The target is a DUF721 domain-containing protein from Spirochaetales, possibly just one domain of it: MVLRRLKIDPHDPKNSLGFAWQEIVTERLYPHVKIVDIKMHTLVLRADHPSWAQITMMQQKRIIGELQRRYPSLEITTIQVIT

The starting binder is an antibody Fv: VH: EVQLVQSGGDLVQPGGSLRLSCAVSGFAPSDYIITWVRQAPGRGLEWVSLIVGSIVILYADSVKGRFTISRDNSKNTLYLQMNSLRVEDTAVYYCARVDIIPNPGVYLGYWGQGTLVTVSS VL: DIQMTQSPSALSASVGDRVTITCQASQDISDDVNWYQQKPGKAPKLLIYDASTLHTGVPSRFSGGGSGTDFTFTISSLQPEDIATYYCHQLYDIHTTFGQGTKVELK

Computed backbone of the complex, before any changes:
Amino acid sequence: MVLRRLKIDPHDPKNSLGFAWQEIVTERLYPHVKIVDIKMHTLVLRADHPSWAQITMMQQKRIIGELQRRYPSLEITTIQVIT
Amino acid sequence: EVQLVQSGGDLVQPGGSLRLSCAVSGFAPSDYIITWVRQAPGRGLEWVSLIVGSIVILYADSVKGRFTISRDNSKNTLYLQMNSLRVEDTAVYYCARVDIIPNPGVYLGYWGQGTLVTVSS
Amino acid sequence: DIQMTQSPSALSASVGDRVTITCQASQDISDDVNWYQQKPGKAPKLLIYDASTLHTGVPSRFSGGGSGTDFTFTISSLQPEDIATYYCHQLYDIHTTFGQGTKVELK
């Protein structure tokens, strides 16, 4: 499912992120928050409800920290959450 | 102007129940994360619970199963229902608004005035 | 849960002194530390967020620093109105926690 949504090429680091997303975003957020795109240094996410968007933004430094640790070549520094 | 006005503090016996209120103005409570933080006499700050929008509620382990946070949007009021109270629940209880700054910062920017709950025989 | 350990628990200083308080997180929390001031009978007031950013209206004698697990809070020249208890606070994890507080008194 995640591979199809990201149009996964396994040699592209963006595709590896799809496999690790549940570990990065936590079990509570995973059913409600999905990766949409990476634009420059921004990870774009979609939340299925404004409340889940708020929780995601409250935890943004944790998520960015995990992204930078696991995928430093993506150089993600910001998160944008759309609903 | 943003305000959080608290009420409902009292003296109660162990095993008793009490409902605290936090009436908000200057913002829509459904648009923000609201949290409860307590402070036992002469001690530090301890997080109790939070509510996000309409659907997400979290509790500290020390109060889980005994305390229930809720919100009445028609009255712009948050409630903390406290059941099975213990002496160690004695504290000043604060409600506070979580502010999220996009570049990025997350902090408790606005606080209620606090209300004292005393659990004693 | 992430534990926040403040040091010292209390200190006495004279007007004009430099005061330094430290806070240690039980895990790496990047720069996600806030500092609050609380005067007796009052709610806490935010001074610093993101370890080092002064909140609007906070005097420049207050500063903060650090990253990872070790954080500092400094009052460069203590004023009488700075007598209060200071708390570090993390919201890196949704189960937010506070340090135990540092009481600052006049000598």

Numbering runs sequentially along each chain. Binder residues carry VH or VL, and all others belong to the target.

The site is largely helical. VH CDR-H2 covers target S51, W52 and I55 and reaches R28 in a loop. Target M58 is surrounded by VH I33, VH I100, VH V106, VL L91 and VL I94. VL D31 and VL D50 form salt bridges with target K61, and VL D93 with R62.

Every structure and every change in binding here is computed, not measured. Each variant is built on, and compared with, the best design so far, called the incumbent.

## Two amides

Would VH I33N/VL Y92Q be considered an affinity-maturing change? No, predicted affinity erodes sharply. In the starting design, VH I33 rests against target Q54 and M58, and VL Y92 against K61 and R62. The variant cannot be placed reliably on the target, so its contacts are unknown. Losing nonpolar surface in two places is a plausible cause.

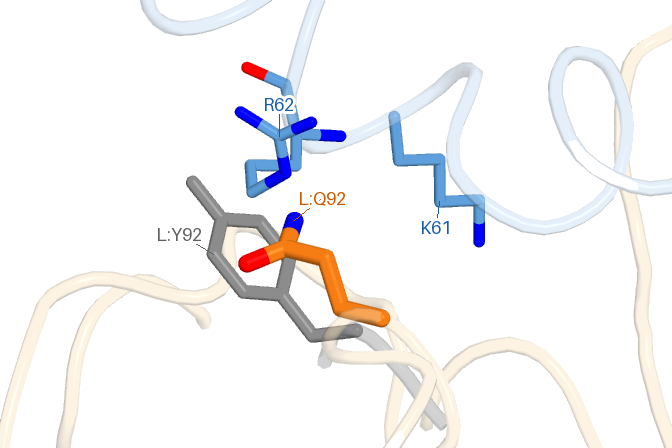
VL Y92Q beside target K61 and R62, with the old side chain gray, the new one orange and target residues blue. In every panel, a dashed line is a polar contact in that particular model; some don't hold up in repeat predictions, and the text doesn't count them.

## Isoleucine and methionine

Is VH V56I/VL S30M deleterious to binding? No, it is predicted to be advantageous. VH I56 keeps the valine's contacts with target W52 and I55 and adds S51. VL S30 had no stable partner, whereas methionine reaches target K61 and G65, and VL I94 also gains target I55. Both longer side chains may help by covering more of the helical surface. This variant becomes the incumbent.

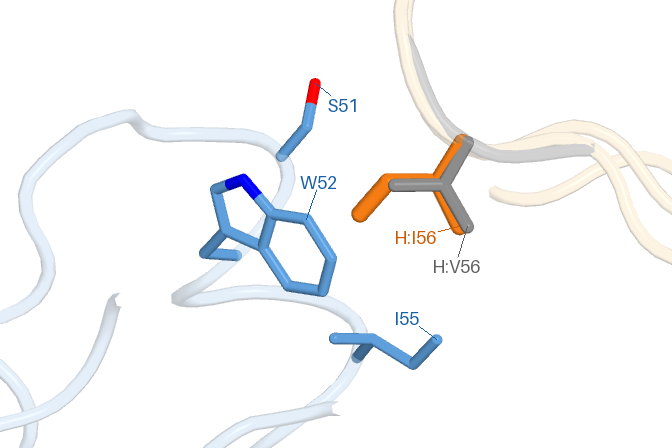
VH V56I with target S51, W52 and I55.

## Around target M58

Is VH I100Y/VL I94L harmful or helpful? Very harmful, the prediction says. VL L94 still touches target I55 and M58 and adds Q59, but VH Y100 loses the isoleucine's hold on M57 and M58. The ring may not fit there, though the leucine could share the blame. The incumbent stays.

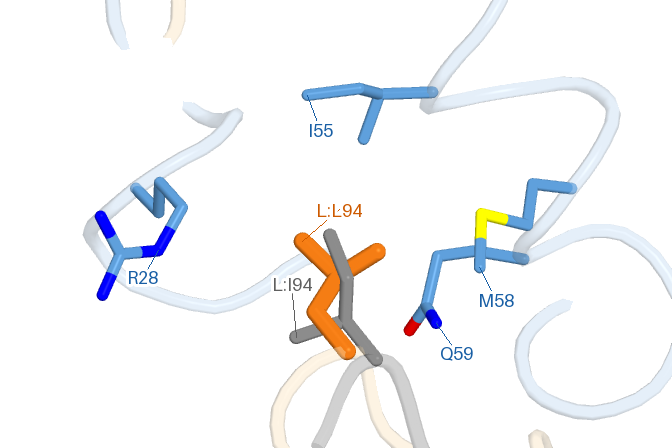
VL I94L with target R28, I55, M58 and Q59.

## Two valines

Does VH I33V/I56V render the binder less effective? No, it is modelled as about equally effective, and the incumbent stays. VH V33 still meets target Q54 and M58, while VH V56 keeps W52 and I55 but gives up S51. Since this undoes VH V56I at no evident cost, the earlier gain may owe more to VL M30, provided VH I33V is not compensating.

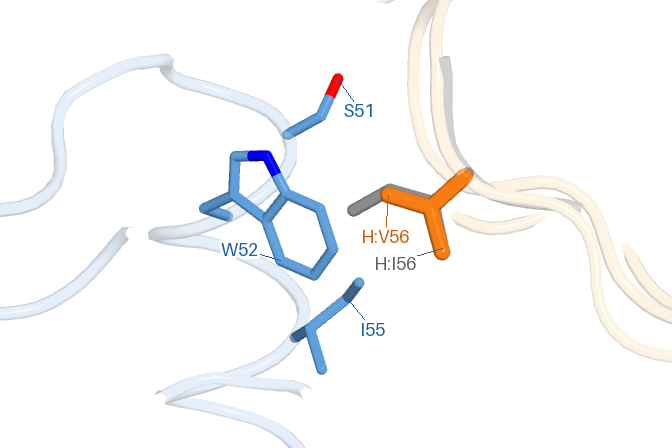
VH I56V with target S51, W52 and I55.

## A hydroxyl and a carboxylate

Would VH G53S/VL M30D mature affinity? No, it is expected to erode it severely. VH G53 only grazed target S51 and Q54, and serine now hydrogen-bonds to S51. VL D30 trades the methionine's contacts with K61 and G65 for a salt bridge to R69, and VH I55 loses target S51. The new polar bonds may not repay the lost packing and the cost of shedding water. Neither mutation is kept.

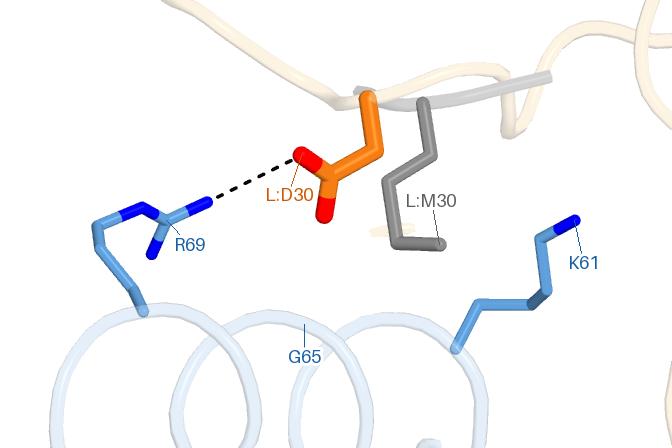
VL M30D with target K61, G65 and R69.

## Tyrosine and lysine

Is VH L58Y/P104K deleterious to binding? No, the modelling finds it advantageous. VH Y58 keeps the leucine's contact with target R28 and adds I55. Proline at VH 104 lay against target K61 with a backbone hydrogen bond to Q60, whereas lysine makes its backbone bond to K61.

The neighbours shift too. VH L50 meets target M58, the VH I57 backbone bonds to R28, and VH N103 bonds to the backbone of I79. Meanwhile VH V52 loses its bond to target S51, and VH I55 leaves H49 and S51. A broad ring suits arginine's flat guanidinium, and removing proline frees the backbone, so either mutation could contribute. Both enter the new incumbent.

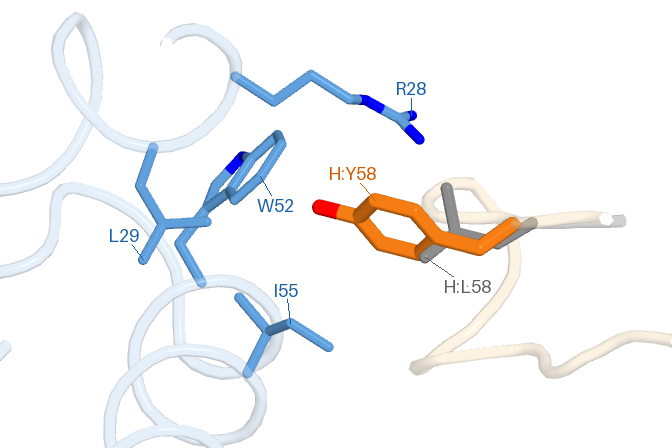
VH L58Y with target R28, L29, W52 and I55.

## Replacing two tyrosines

Is VH Y58I/VL Y92Q harmful or helpful? Harmful, as computed, so the incumbent stays. VH I58 touches target R28 but not I55, the VH I57 bond to R28 disappears, and VH V52 and VH I55 recover their earlier contacts. This suggests that the ring supports the newer CDR-H2 arrangement. VL Q92 still meets target K61 and R62, though it offers less nonpolar surface and may also cost something.

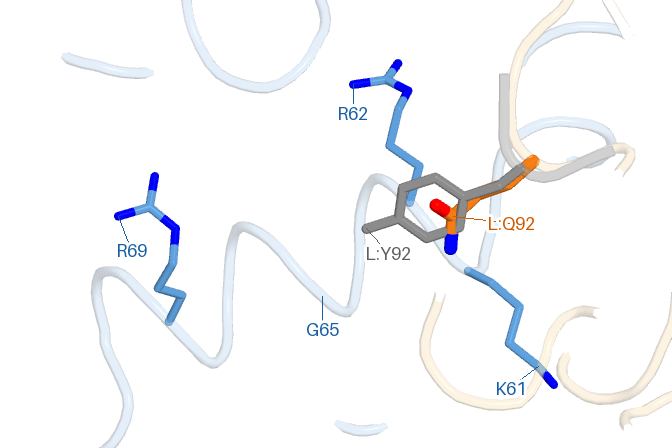
VL Y92Q with target K61, R62, G65 and R69.

## Threonine and serine

Does VH I57T/VL D31S make the binder less effective? No, predicted binding is about equal, and the incumbent stays. VH 57 bonds to target R28 through its backbone, which threonine does too. VL S31 gives up the salt bridge and merely brushes K61, while VH Y58 loses target I55. That bridge seems dispensable, perhaps because VL D50 also pairs with the lysine.

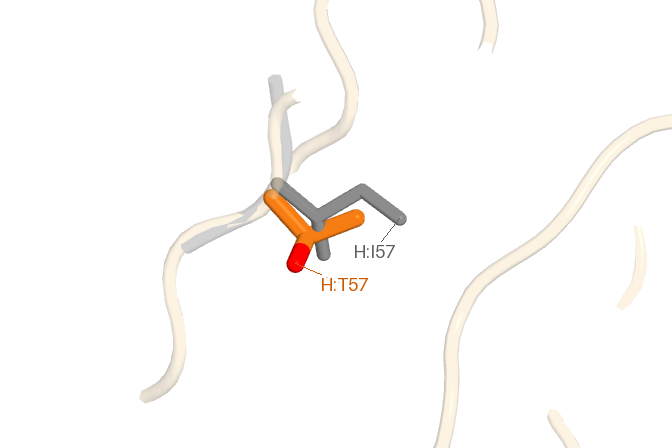
VH I57T, with no target residue near enough to draw.

## CDR-H2 and VL 33

Would VH I57T/VL V33L count as affinity-maturing? No, computed affinity stays flat, and neither mutation is kept. The backbone bond from VH 57 to target R28 survives again, and VL 33 has no lasting target contact as either valine or leucine. VH V98 picks up target M58, with no evident benefit.

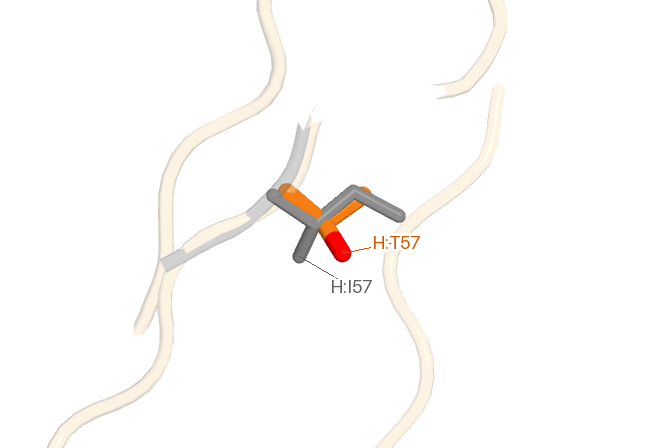
VH I57T, shown without target residues because none lies close enough.

## One smaller, one larger

Is VH I33V/VL L91F deleterious to binding? No, it is predicted to be neutral. VH V33 keeps target M58 but loses Q54, and VL F91 touches M58 as leucine did. VH L50, VH Y58 and VL I94 lose target M58, I55 and Q59, respectively. The surroundings of M58 apparently tolerate some exchange of hydrophobic shapes. The incumbent stays.

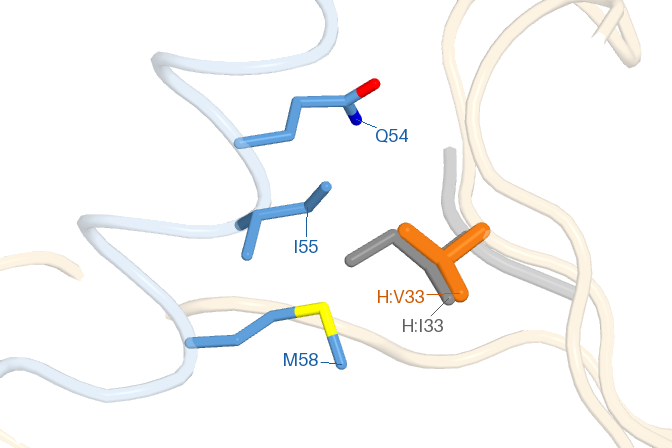
VH I33V with target Q54, I55 and M58.

## Within VL

Is VL D31S/L91F harmful or helpful? Neither, by the prediction, so the incumbent stays. Serine again forfeits the salt bridge to target K61, phenylalanine preserves the contact with M58, and VH Y58 slips off target I55. Each mutation has now appeared in different neutral pairings, which makes tolerance likelier than chance cancellation.

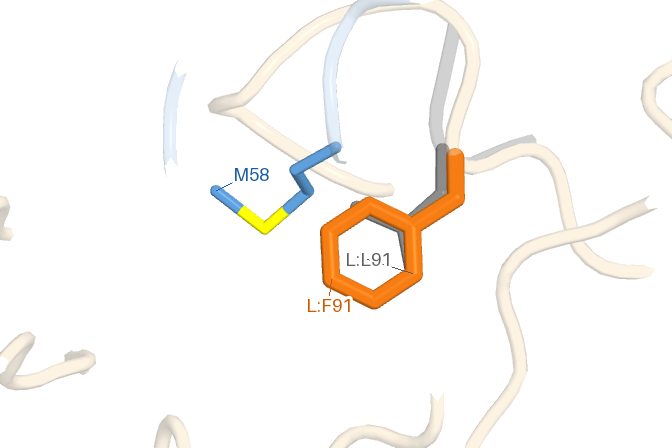
VL L91F beside target M58.

## CDR-H1

Does VH A28T/D31K render the binder less effective? No, it is expected to work about as well. VH 28 has no consistent target contact before or after. VH 31 hydrogen-bonds to target Q54 through its backbone, which probably explains why even a charge reversal passes. The incumbent stays.

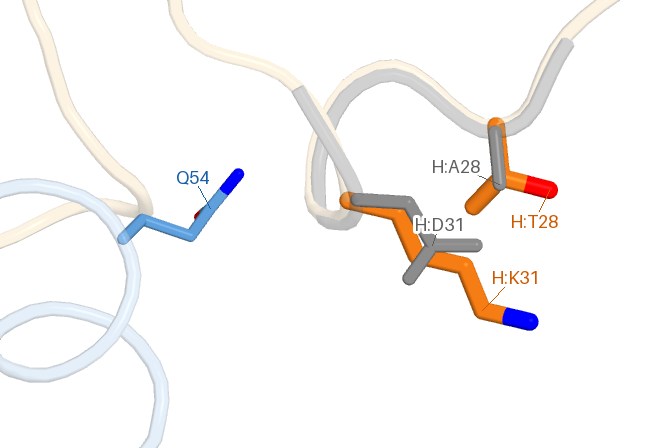
VH A28T/D31K with target Q54.

## Neighbours in CDR-H2

Would VH I56L/I57T mature affinity? No, modelled affinity is essentially level, and the incumbent stays. VH L56 touches target W52 and I55, where isoleucine touched S51 and W52. VH T57 retains the backbone bond to R28, and VL I94 loses M58. Valine, isoleucine and leucine all seem acceptable beside the target's tryptophan.

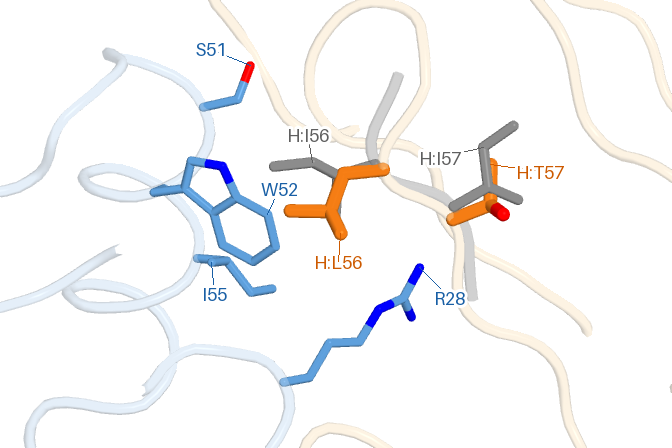
VH I56L/I57T with target R28, S51, W52 and I55.

## Aspartate and threonine

Is VH Y58D/I101T deleterious to binding? Yes, it is predicted to be, and the incumbent stays. VH D58 gains a salt bridge to target R28 but loses I55. VH V52 and VH I55 regain their old contacts, and VH L50 leaves M58. VH T101 lacks the isoleucine's backbone bond to target Q60, and VH N103 loses Q60 and T78. The charge pair apparently cannot offset these losses, though either mutation could be responsible.

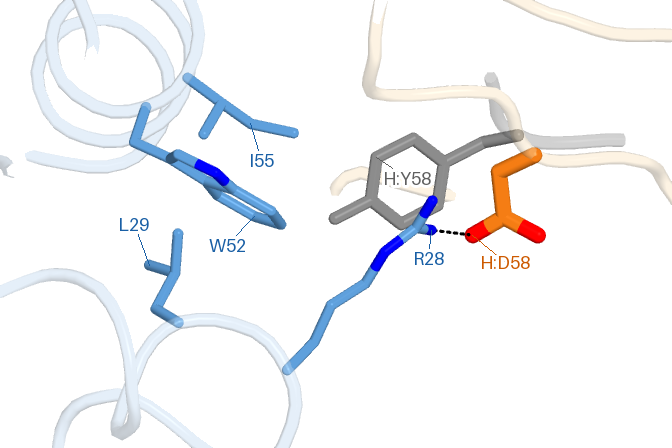
VH Y58D with target R28, L29, W52 and I55.

## Two glutamines

Is VH I56Q/VL Y92Q harmful or helpful? Harmful, according to the model, so neither is kept. VH Q56 turns the contact with target S51 into a hydrogen bond and touches W52 and I55, while VH Y58 gains a hydrogen bond to R28. VL Q92 keeps K61 and R62. The contacts alone do not explain the decline. VL Y92Q has accompanied a loss each time, but is never tested alone.

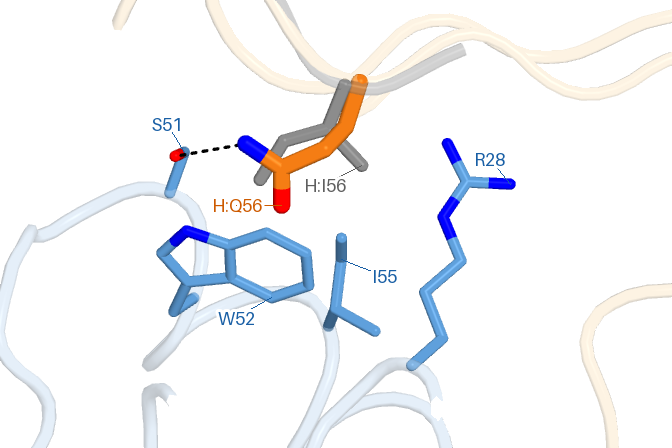
VH I56Q with target R28, S51, W52 and I55.

## Removing two charges

Does VH K104L/VL D31S make the binder less effective? No, predicted binding hardly differs, and the incumbent stays. Leucine makes the same backbone bond to target K61 as lysine, while VL S31 once more drops its salt bridge to that residue. The charge at VH 104 therefore seems to matter little.

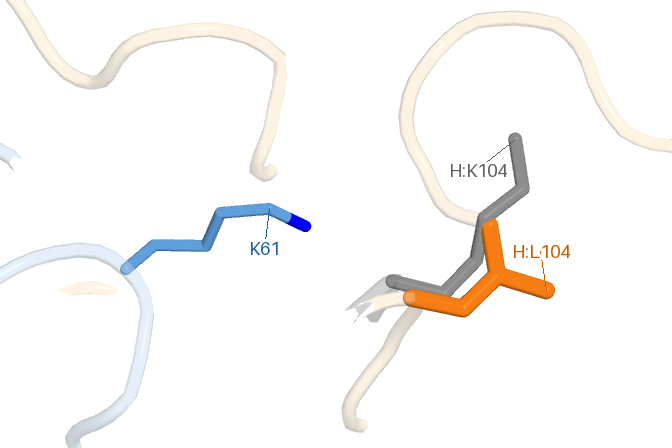
VH K104L beside target K61.

## Asparagines in CDR-H3

Would VH I100N/G105N be an affinity-maturing change? No, computed affinity erodes, and the incumbent stays. VH N100 keeps target M57 and bonds to Q60, but loses M58. VH N105 bonds to K61, where glycine only skimmed Q60. VH N103 loses target I79, the VH K104 backbone switches from K61 to Q60, and VL I94 leaves M58, although VH I55 regains H49 and S51. Uncovering M58 may be the cost, or replacing glycine may strain the loop.

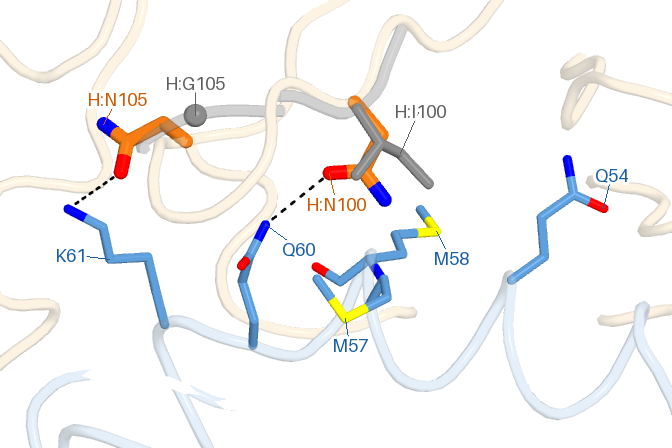
VH I100N/G105N with target Q54, M57, M58, Q60 and K61.

## Glutamine and tryptophan

Is VH K104Q/VL Y92W deleterious to binding? No, it is modelled as neutral, and the incumbent stays. VH Q104 moves the backbone bond from target K61 to Q60. VL W92 lies against K61 and R62 as tyrosine did, while VL M30 loses K61 and VL I94 loses M58. Either ring seems to suit these long basic side chains.

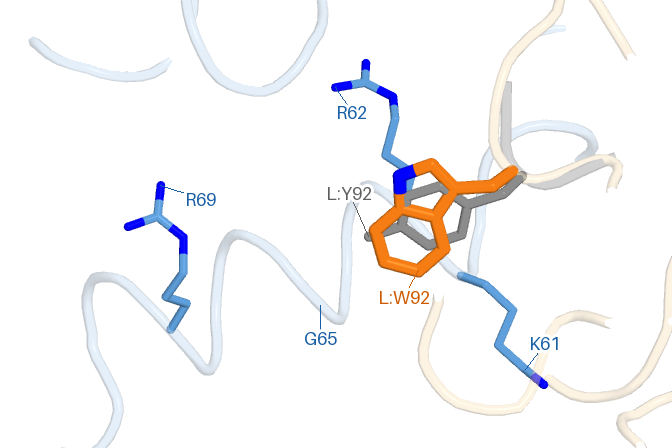
VL Y92W with target K61, R62, G65 and R69.

The best design overall carries VH V56I/L58Y/P104K and VL S30M. It is predicted to bind far better than the start, with a confidently modelled interface: VH: EVQLVQSGGDLVQPGGSLRLSCAVSGFAPSDYIITWVRQAPGRGLEWVSLIVGSIIIYYADSVKGRFTISRDNSKNTLYLQMNSLRVEDTAVYYCARVDIIPNKGVYLGYWGQGTLVTVSS VL: DIQMTQSPSALSASVGDRVTITCQASQDIMDDVNWYQQKPGKAPKLLIYDASTLHTGVPSRFSGGGSGTDFTFTISSLQPEDIATYYCHQLYDIHTTFGQGTKVELK

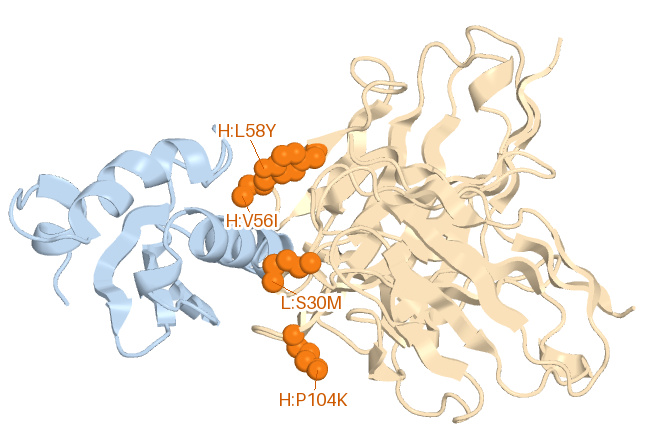
The final complex, with the target pale blue, the binder pale orange and side chains that differ from the start as orange spheres.

So what does this target want from a binder? Mutations came in pairs, so preferences at single positions are inferences. The predictions favor hydrophobic cover around target M58 from VH I33, VH L50, VH I100, VH V106, VL L91 and VL I94. Valine passes at VH 33 and phenylalanine at VL 91, but VH 100 is best left as isoleucine. They also favor an aliphatic residue at VH 56 beside target W52, tyrosine at VH 58 against R28, and methionine at VL 30 with an aromatic ring at VL 92 near K61.

VH 31, 57 and 104 bond through their backbones and accept different side chains, though proline at VH 104 may be less suitable. The VL D31 salt bridge appears optional. Above all, the predictions discourage trading hydrophobic or aromatic contacts for polar ones: variants with asparagine, glutamine or aspartate at such positions fare worse, even when they gain a hydrogen bond or salt bridge.